Biochemist: The target is a 5'-deoxynucleotidase from Caldisphaera: MSKIDELIYSLNSIARSGWMIKGIEPCKAETVSQHLFASSLIALEISSKLNNVDKYKAASIALIHDIGEAIIGDISKTANIDKSKSEKDAINSLDINNEIKKLYYEFESSNTIEGIIAKISDLLSTYIISLKYEREGYNVNSIKDNVKEEIINLSKKYNLENIIIDFLKGLDKTNK

The starting design is a 79-residue minibinder: SKLTVIERGKVIKGLQVAQFNYYKKNGYTNDVDEELLEGYIKVLKREIKDKKLLKKIIKDFKKAKDINEIYKILAKYKN

Folding the sequences together gives this model.
Amino acid sequence: MSKIDELIYSLNSIARSGWMIKGIEPCKAETVSQHLFASSLIALEISSKLNNVDKYKAASIALIHDIGEAIIGDISKTANIDKSKSEKDAINSLDINNEIKKLYYEFESSNTIEGIIAKISDLLSTYIISLKYEREGYNVNSIKDNVKEEIINLSKKYNLENIIIDFLKGLDKTNK
Amino acid sequence: SKLTVIERGKVIKGLQVAQFNYYKKNGYTNDVDEELLEGYIKVLKREIKDKKLLKKIIKDFKKAKDINEIYKILAKYKN
């Protein structure tokens, strides 16, 4: 049985593995819950600047896209594991409202503008934190550059390129 | 019996410290070898007071091949 309080406490406790791999201590590394919060906030911000987008849906998709990590932990992209099957099984095992599970599948499918915005916002959350770790002296360039490239590629869908490039320019300017 | 919310959080945080120390020495892997497992068992012994529950979790951890299976085992014992 997976209660909402257990879900929250688990997500608050799990550090993102990508940062630990780059030498950032678990006590300092971004948690899954912090990542989901940032992703949701970014999705709401971006969607609010667009017409004909359900901004509350985009923010909700971003908020919940990694909650399966409460069950399976944060799996590195470099792991030779079927991440998609493991994440699907984890989501389906959660005792949560089916509407939340539908949002997860919309994130995975990439078939809607709200889903694409959530994916871009997920990557932007990672990009923003990578800039912070870089300023602190960590070598996170591979993560930073890879997510920036993927953000730009995804932004070509649904005519998002201009707003996303402007967003990135703003982030790069404040990073100096 | 099951892990309390507080115990589960402390175990997760301790496992991540063991994992981080392992990565500094050996580099990244998703696999659980004997060295990493030994670090994990030390965390379990430190954080879990119920000796019967501890023995069950250690037995399950010894069967785990990767970190994904470790987290699945912890989820099985949540309250």
């Amino acid at each position: 049985m997976s209660k909402i309080d257990e879900l929250i406490y688990s997500l608050n406790s799990i550090a993102r593995s990508g940062w630990m791999i780059k030498g950032i201590e678990p006590c300092k590394a971004e948690t899954v819950s912090q990542h989901l919060f940032a992703s949701s906030l970014i999705a709401l911000e971006i969607s609010s600047k667009l017409n004909n987008v359900d901004k509350y849906k985009a923010a909700s998709i971003a908020l919940i896209h990694d909650i399966g990590e409460a069950i399976i932990g944060d799996i590195s992209k470099t792991a030779n594991i079927d991440k998609s099957k493991s994440e699907k099984d984890a989501i389906n095992s959660l005792d949560i409202n089916n509407e939340i599970k539908k949002l997860y599948y919309e994130f995975e499918s990439s078939n809607t503008i709200e889903g694409i915005i959530a994916k871009i916002s997920d990557l932007l959350s990672t990009y923003i934190i990578s800039l912070k770790y870089e300023r602190e002296g960590y070598n996170v360039n591979s993560i930073k550059d890879n997510v920036k490239e993927e953000i730009i590629n995804l932004s070509k869908k649904y005519n998002l390129e201009n707003i996303i490039i402007d967003f990135l320019k703003g982030l790069d300017k404040t990073n100096k | 019996s099951k892990l309390t919310v507080i115990e589960r959080g402390k175990v997760i945080k301790g496992l991540q410290v063991a994992q981080f120390n392992y990565y500094k020495k050996n580099g990244y892997t998703n696999d659980v070898d004997e060295e990493l497992l030994e670090g994990y068992i030390k965390v379990l012994k430190r954080e879990i007071k119920d000796k019967k529950l501890l023995k069950k979790i250690i037995k399950d951890f010894k069967k785990a091949k990767d970190i994904n299976e470790i987290y699945k085992i912890l989820a099985k014992y949540k309250n």

Where do they meet?

Structural biologist: The binder's helix 1 runs along target Glu6 to Ala15 and reaches the stretch from Met20 to Pro26. Its helix 4 covers a hydrophobic patch around target Ile71, Ile72 and Ile75. All structures and outcomes here are computed predictions, untested by experiment.

Biochemist: What does F20M+K78R do in the first round?

Structural biologist: It ranks far worse than the start. Originally, binder Phe20 lies against target Met20 and Gly23 to Pro26, while binder Lys78 hydrogen-bonds to target Ser2. The variant cannot be placed reliably, and neither replacement can be blamed alone.

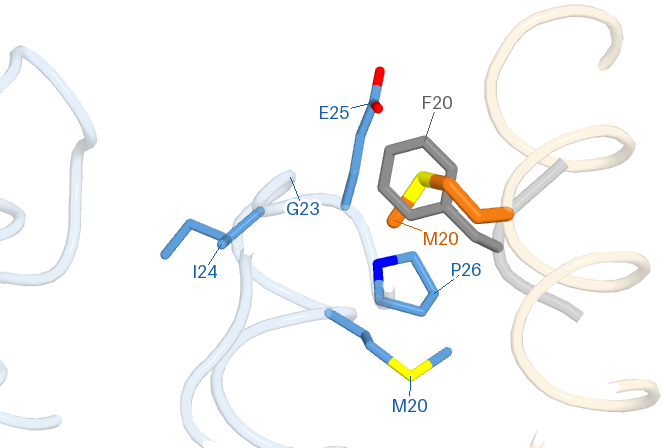
F20M near target Met20 and Gly23 to Pro26, with the old side chain gray, the new one orange and target residues blue. Only one of the repeated predictions is pictured each time, with dashes for its possible hydrogen bonds; the text goes by what most predictions agree on, which may be fewer bonds.

Biochemist: And I12F+Q19R?

Structural biologist: That pair is predicted to be harmful. Binder Ile12 rests on target Ser13 and Ile14, and binder Gln19 grazes target Met20. Phenylalanine might crowd that spot, but with no dependable pose this is a guess.

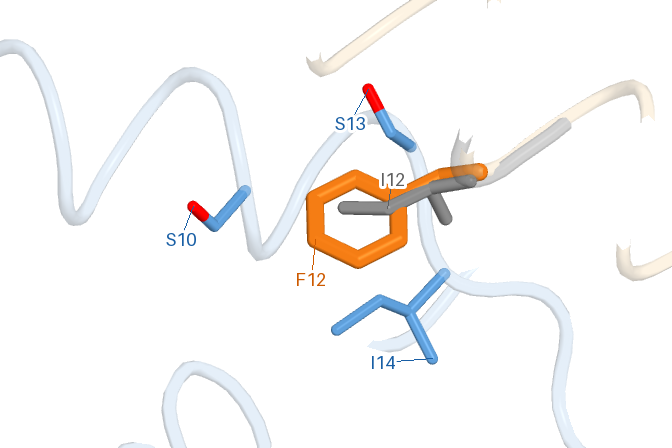
I12F laid onto the earlier pose, beside target Ser10, Ser13 and Ile14.

Biochemist: What about N68L, in helix 4?

Structural biologist: It ranks better and becomes the working design. Asparagine touches only target Ile75, whereas leucine also reaches Ile72, Ile81 and Ser86. A nonpolar side chain probably suits these isoleucines better than an amide. Elsewhere some contacts drop away, but binder Lys72 gains a hydrogen bond to target Ser86, and binder Lys78 a salt bridge to target Glu6.

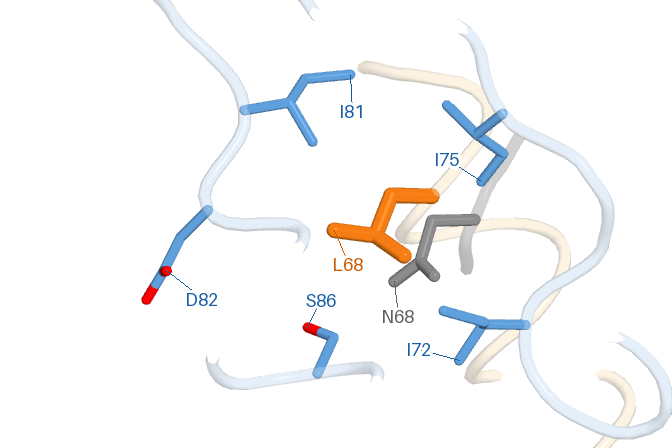
N68L among target Ile72, Ile75, Ile81 and Ser86.

Biochemist: With Leu68 carried forward, how does R8Y+A75H fare?

Structural biologist: It ranks far worse. Binder Arg8 donates a hydrogen bond to the backbone of target Ala70; tyrosine gives that up and leans on target Ser10. Binder His75 touches target Ile71 more than alanine does, but the salt bridge to Glu6 disappears. The lost polar links may outweigh the added packing.

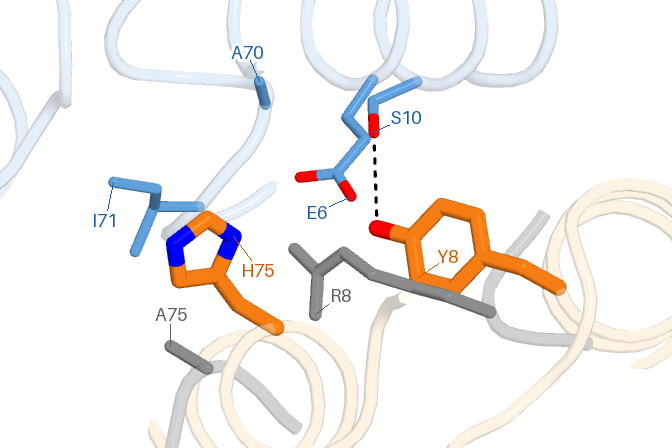
R8Y+A75H with target Glu6, Ser10, Ala70 and Ile71.

Biochemist: What comes of Q16Y+Y71H?

Structural biologist: The prediction is strongly deleterious. Binder His71 keeps tyrosine's contacts with target Ile72 and Gly73. Binder Tyr16, however, loses glutamine's packing on target Ile14 and its hydrogen bond to the Ala15 backbone, and the Glu6 salt bridge goes too. The missing amide is a plausible cause, though it isn't isolated.

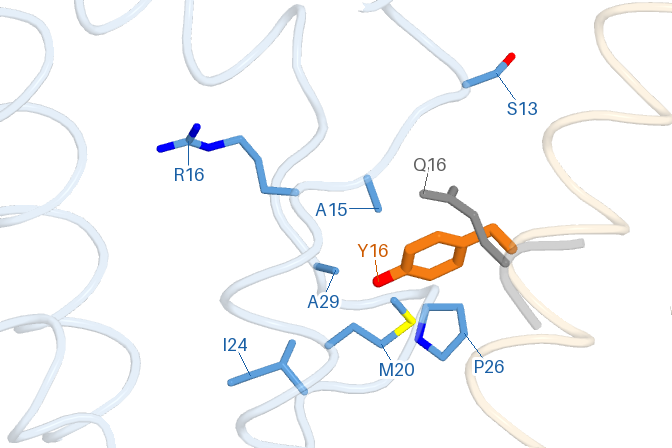
Q16Y beside target Ala15, Met20 and Pro26.

Biochemist: And V5L, early in helix 1?

Structural biologist: It ranks far below the working design. Valine sits on target Glu6 and Tyr9; leucine leaves Tyr9 for Ser2, Leu7 and Ala70, and the binder shifts. Binder Arg8 switches its hydrogen bond from target Ala70 to Ile71. One extra carbon seems enough to reseat the helix.

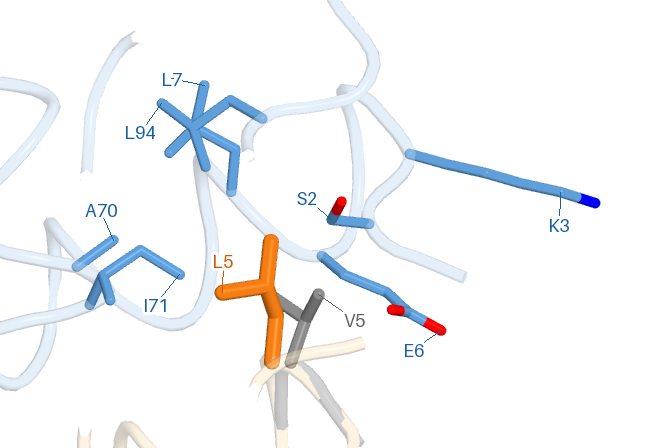
V5L near target Glu6, Leu7 and Ala70, with the old binder laid onto the new pose.

Biochemist: How about G9S+N79I?

Structural biologist: It is predicted to be very harmful. Before and after, binder position 9 only brushes target Ser13, and position 79 target Glu6. Binder Phe20 loses target Met20 and binder Lys78 loses target Ile71, but the replaced residues' own contacts explain little.

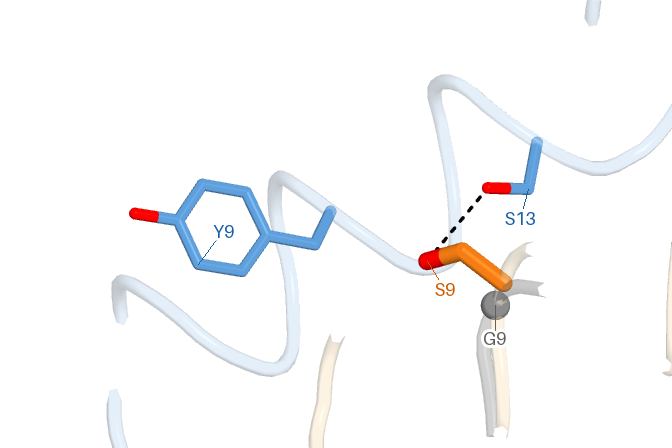
G9S beside target Tyr9 and Ser13.

Biochemist: What does the loop replacement D66S do?

Structural biologist: It ranks far worse. Binder Asp66 lies against target Ile81, while serine finds no lasting partner, and the Glu6 salt bridge is lost. Serine may simply be too short.

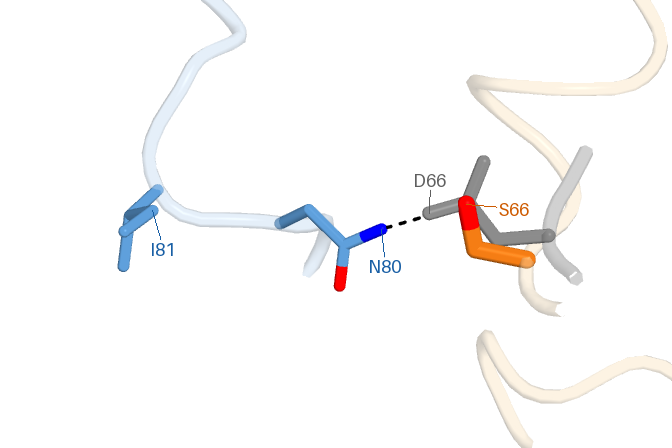
D66S next to target Asn80 and Ile81.

Biochemist: And V5L+N30L?

Structural biologist: Together they are predicted to be strongly deleterious. Binder Leu5 again leaves target Tyr9, and the pose moves. In the binder's loop, Asn30 hydrogen-bonds to the backbone of target Ser76 and touches Ile81; leucine merely skims Thr78 and Ala79. Since V5L alone is so costly, N30L's share is unclear.

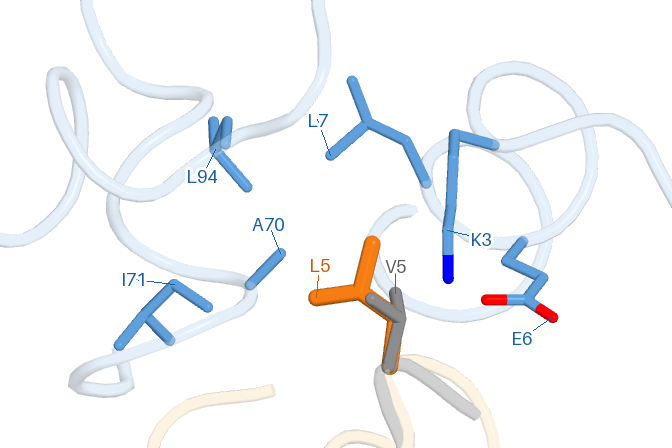
V5L near target Leu7, Ile71 and Leu94, with the old binder overlaid on the new pose.

Biochemist: What happens with R8H?

Structural biologist: The design ranks far worse. Histidine makes no stable target contact, probably lacking arginine's reach to the Ala70 backbone. Binder Lys13 also comes off target Ser13.

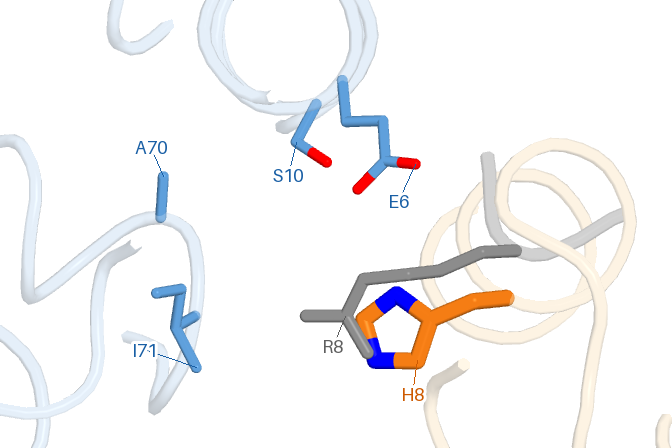
R8H with target Glu6, Ser10 and Ala70.

Biochemist: And R8E?

Structural biologist: That is predicted to be harmful. Glutamate hydrogen-bonds to target Ser10, but cannot donate to the Ala70 backbone and brings a negative charge near Glu6. Binder Lys78 trades its salt bridge for hydrogen bonds to target Ser10 and Ala70, perhaps compensating in part.

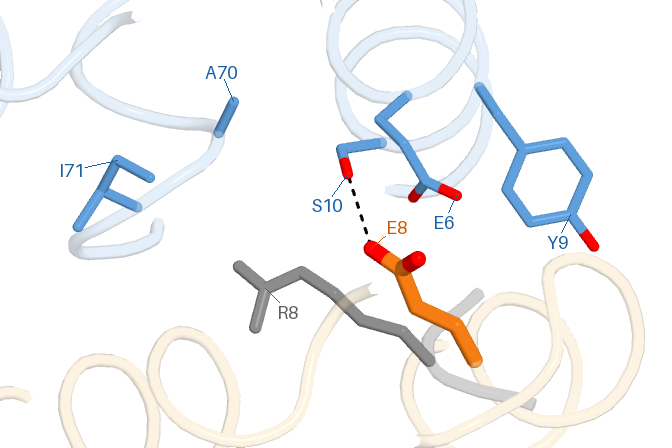
R8E near target Glu6, Ser10 and Ala70.

Biochemist: Where does K13I+D66A land?

Structural biologist: Far below the working design. Binder Ile13 touches target Ser13 as lysine does, but binder Ala66 lets go of target Ile81, and the Glu6 salt bridge vanishes. The resemblance to D66S suggests position 66 matters, without clearing K13I.

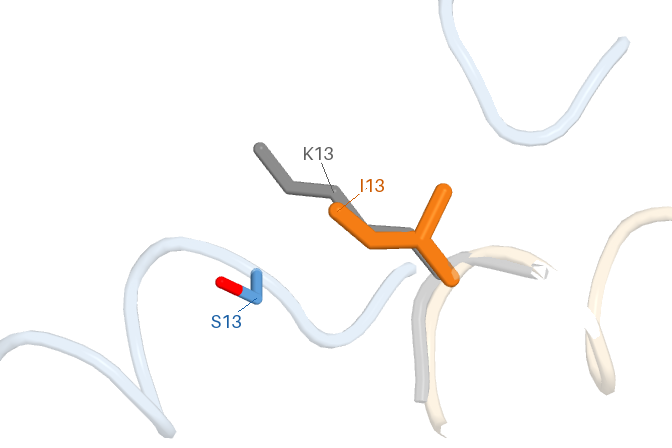
K13I beside target Ser13.

Biochemist: What about V5Y+K13T?

Structural biologist: It ranks worse. Binder Tyr5 keeps valine's partners, target Glu6 and Tyr9, while binder Thr13 scarcely reaches target Ser13, where lysine rests. These modest contact changes don't reveal which replacement is responsible.

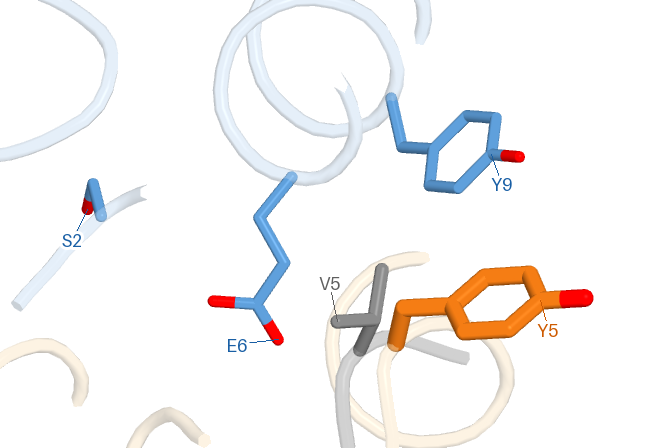
V5Y with target Ser2, Glu6 and Tyr9.

Biochemist: How does F20H do?

Structural biologist: It is predicted to be very harmful. Histidine retains target Gly23, Glu25 and Pro26 but loses Met20 and Ile24. A smaller, more polar ring presumably covers this hydrophobic surface less well.

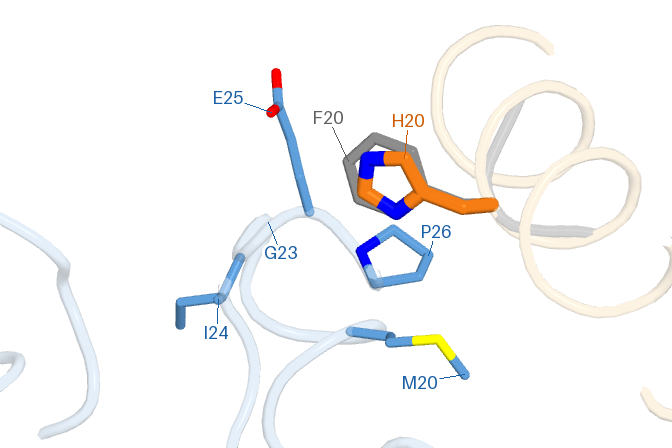
F20H against target Met20 and Gly23 to Pro26.

Biochemist: And F20L?

Structural biologist: Leucine ranks far worse, and no trustworthy pose emerges. Hydrophobicity alone seems insufficient; the target's Gly23 to Pro26 loop may favor phenylalanine's flat face.

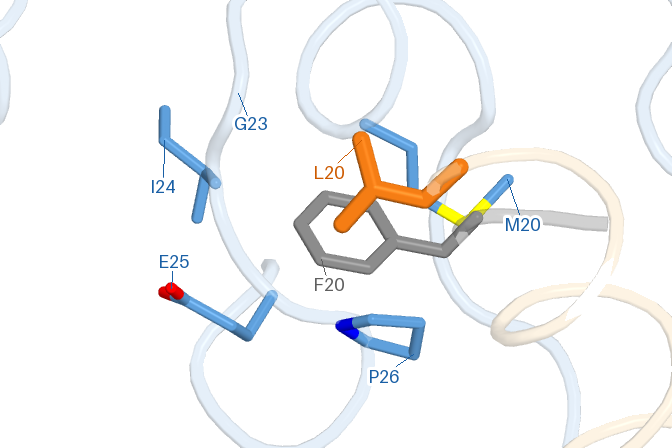
F20L near target Met20 and Gly23 to Pro26.

Biochemist: What of F20Y?

Structural biologist: The prediction is deleterious. Tyrosine adds a hydrogen bond to the backbone of target Gly23 yet, like histidine, loses Met20 and Ile24. The new bond apparently doesn't repay the lost packing.

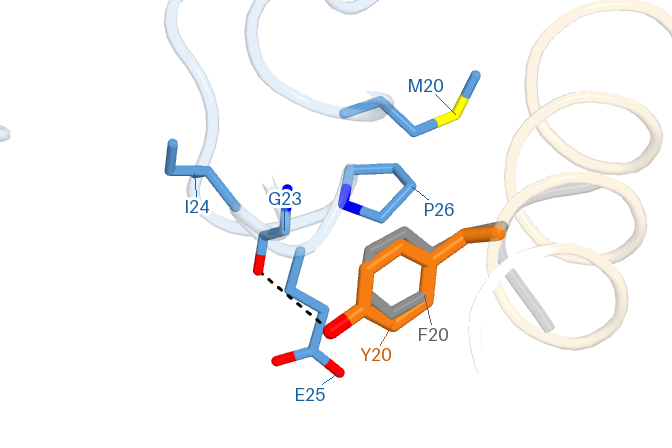
F20Y beside target Met20 and Gly23 to Pro26.

Biochemist: How does K13P+L68V compare?

Structural biologist: It ranks worse. Binder Val68 keeps target Ile81 and adds Ala79, but gives up leucine's Ile72, Ile75 and Ser86. Binder Pro13 touches target Ile14 as well as Ser13, though proline may distort helix 1. The polar links to target Ala70, Ser86 and Glu6 also break, and either replacement could contribute.

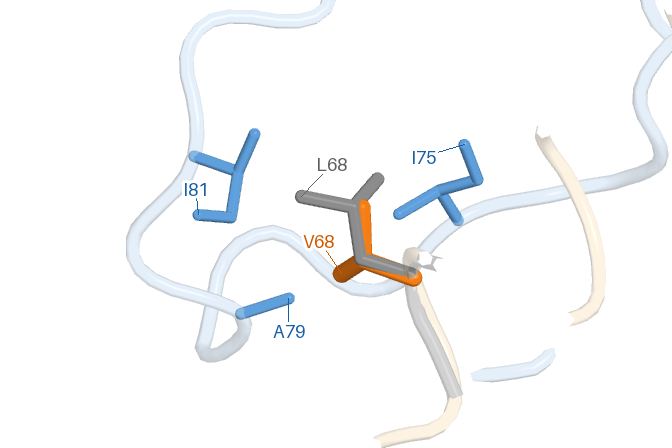
L68V near target Ile75, Ala79 and Ile81, with the old binder laid onto the new pose.

Biochemist: And Y23W+Y71W?

Structural biologist: This pair is predicted to be beneficial and joins the working design. Binder Tyr23 hardly meets target Ile21, whereas tryptophan settles on both Met20 and Ile21. Binder Trp71 keeps target Ile72 and Gly73 and adds Ile14, and binder Gln16 gains a hydrogen bond to the backbone of target Ser13. The larger rings probably bury more nonpolar surface, though neither can be credited separately.

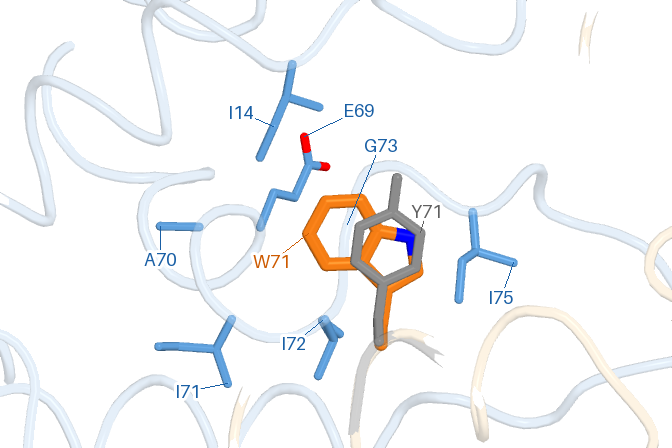
Y71W among target Ile14, Ile72 and Gly73.

Biochemist: Which design is best overall?

Structural biologist: The one carrying Y23W+N68L+Y71W, which ranks far better than the start and has a confidently predicted interface: SKLTVIERGKVIKGLQVAQFNYWKKNGYTNDVDEELLEGYIKVLKREIKDKKLLKKIIKDFKKAKDILEIWKILAKYKN

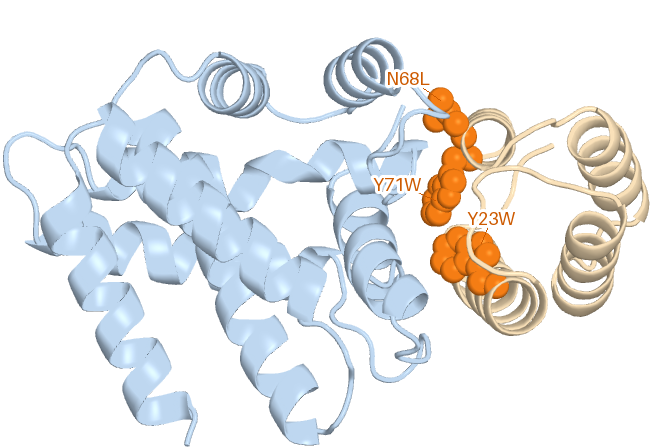
The final complex, with the target pale blue, the binder pale orange and the Y23W+N68L+Y71W side chains as orange spheres.

Biochemist: So what does this target want from a binder?

Structural biologist: The predictions favor generous hydrophobic cover: binder Leu68 among target Ile72, Ile75 and Ile81, binder Phe20 across target Met20 and the Gly23 to Pro26 loop, and, taken as a pair, binder Trp23 and Trp71 on the neighboring isoleucines. They also favor keeping polar side chains that reach their partners: binder Arg8 to target Glu6, Ser10 and the Ala70 backbone, and probably binder Gln16 to the target's Ser13 and Ala15 backbone and binder Lys78 to target Glu6. Binder Val5 and Asp66 are best retained.

On the binder, they disfavor leucine at 5, histidine or a negative charge at 8, a shortened side chain at 66, and an aliphatic chain or more polar ring at 20.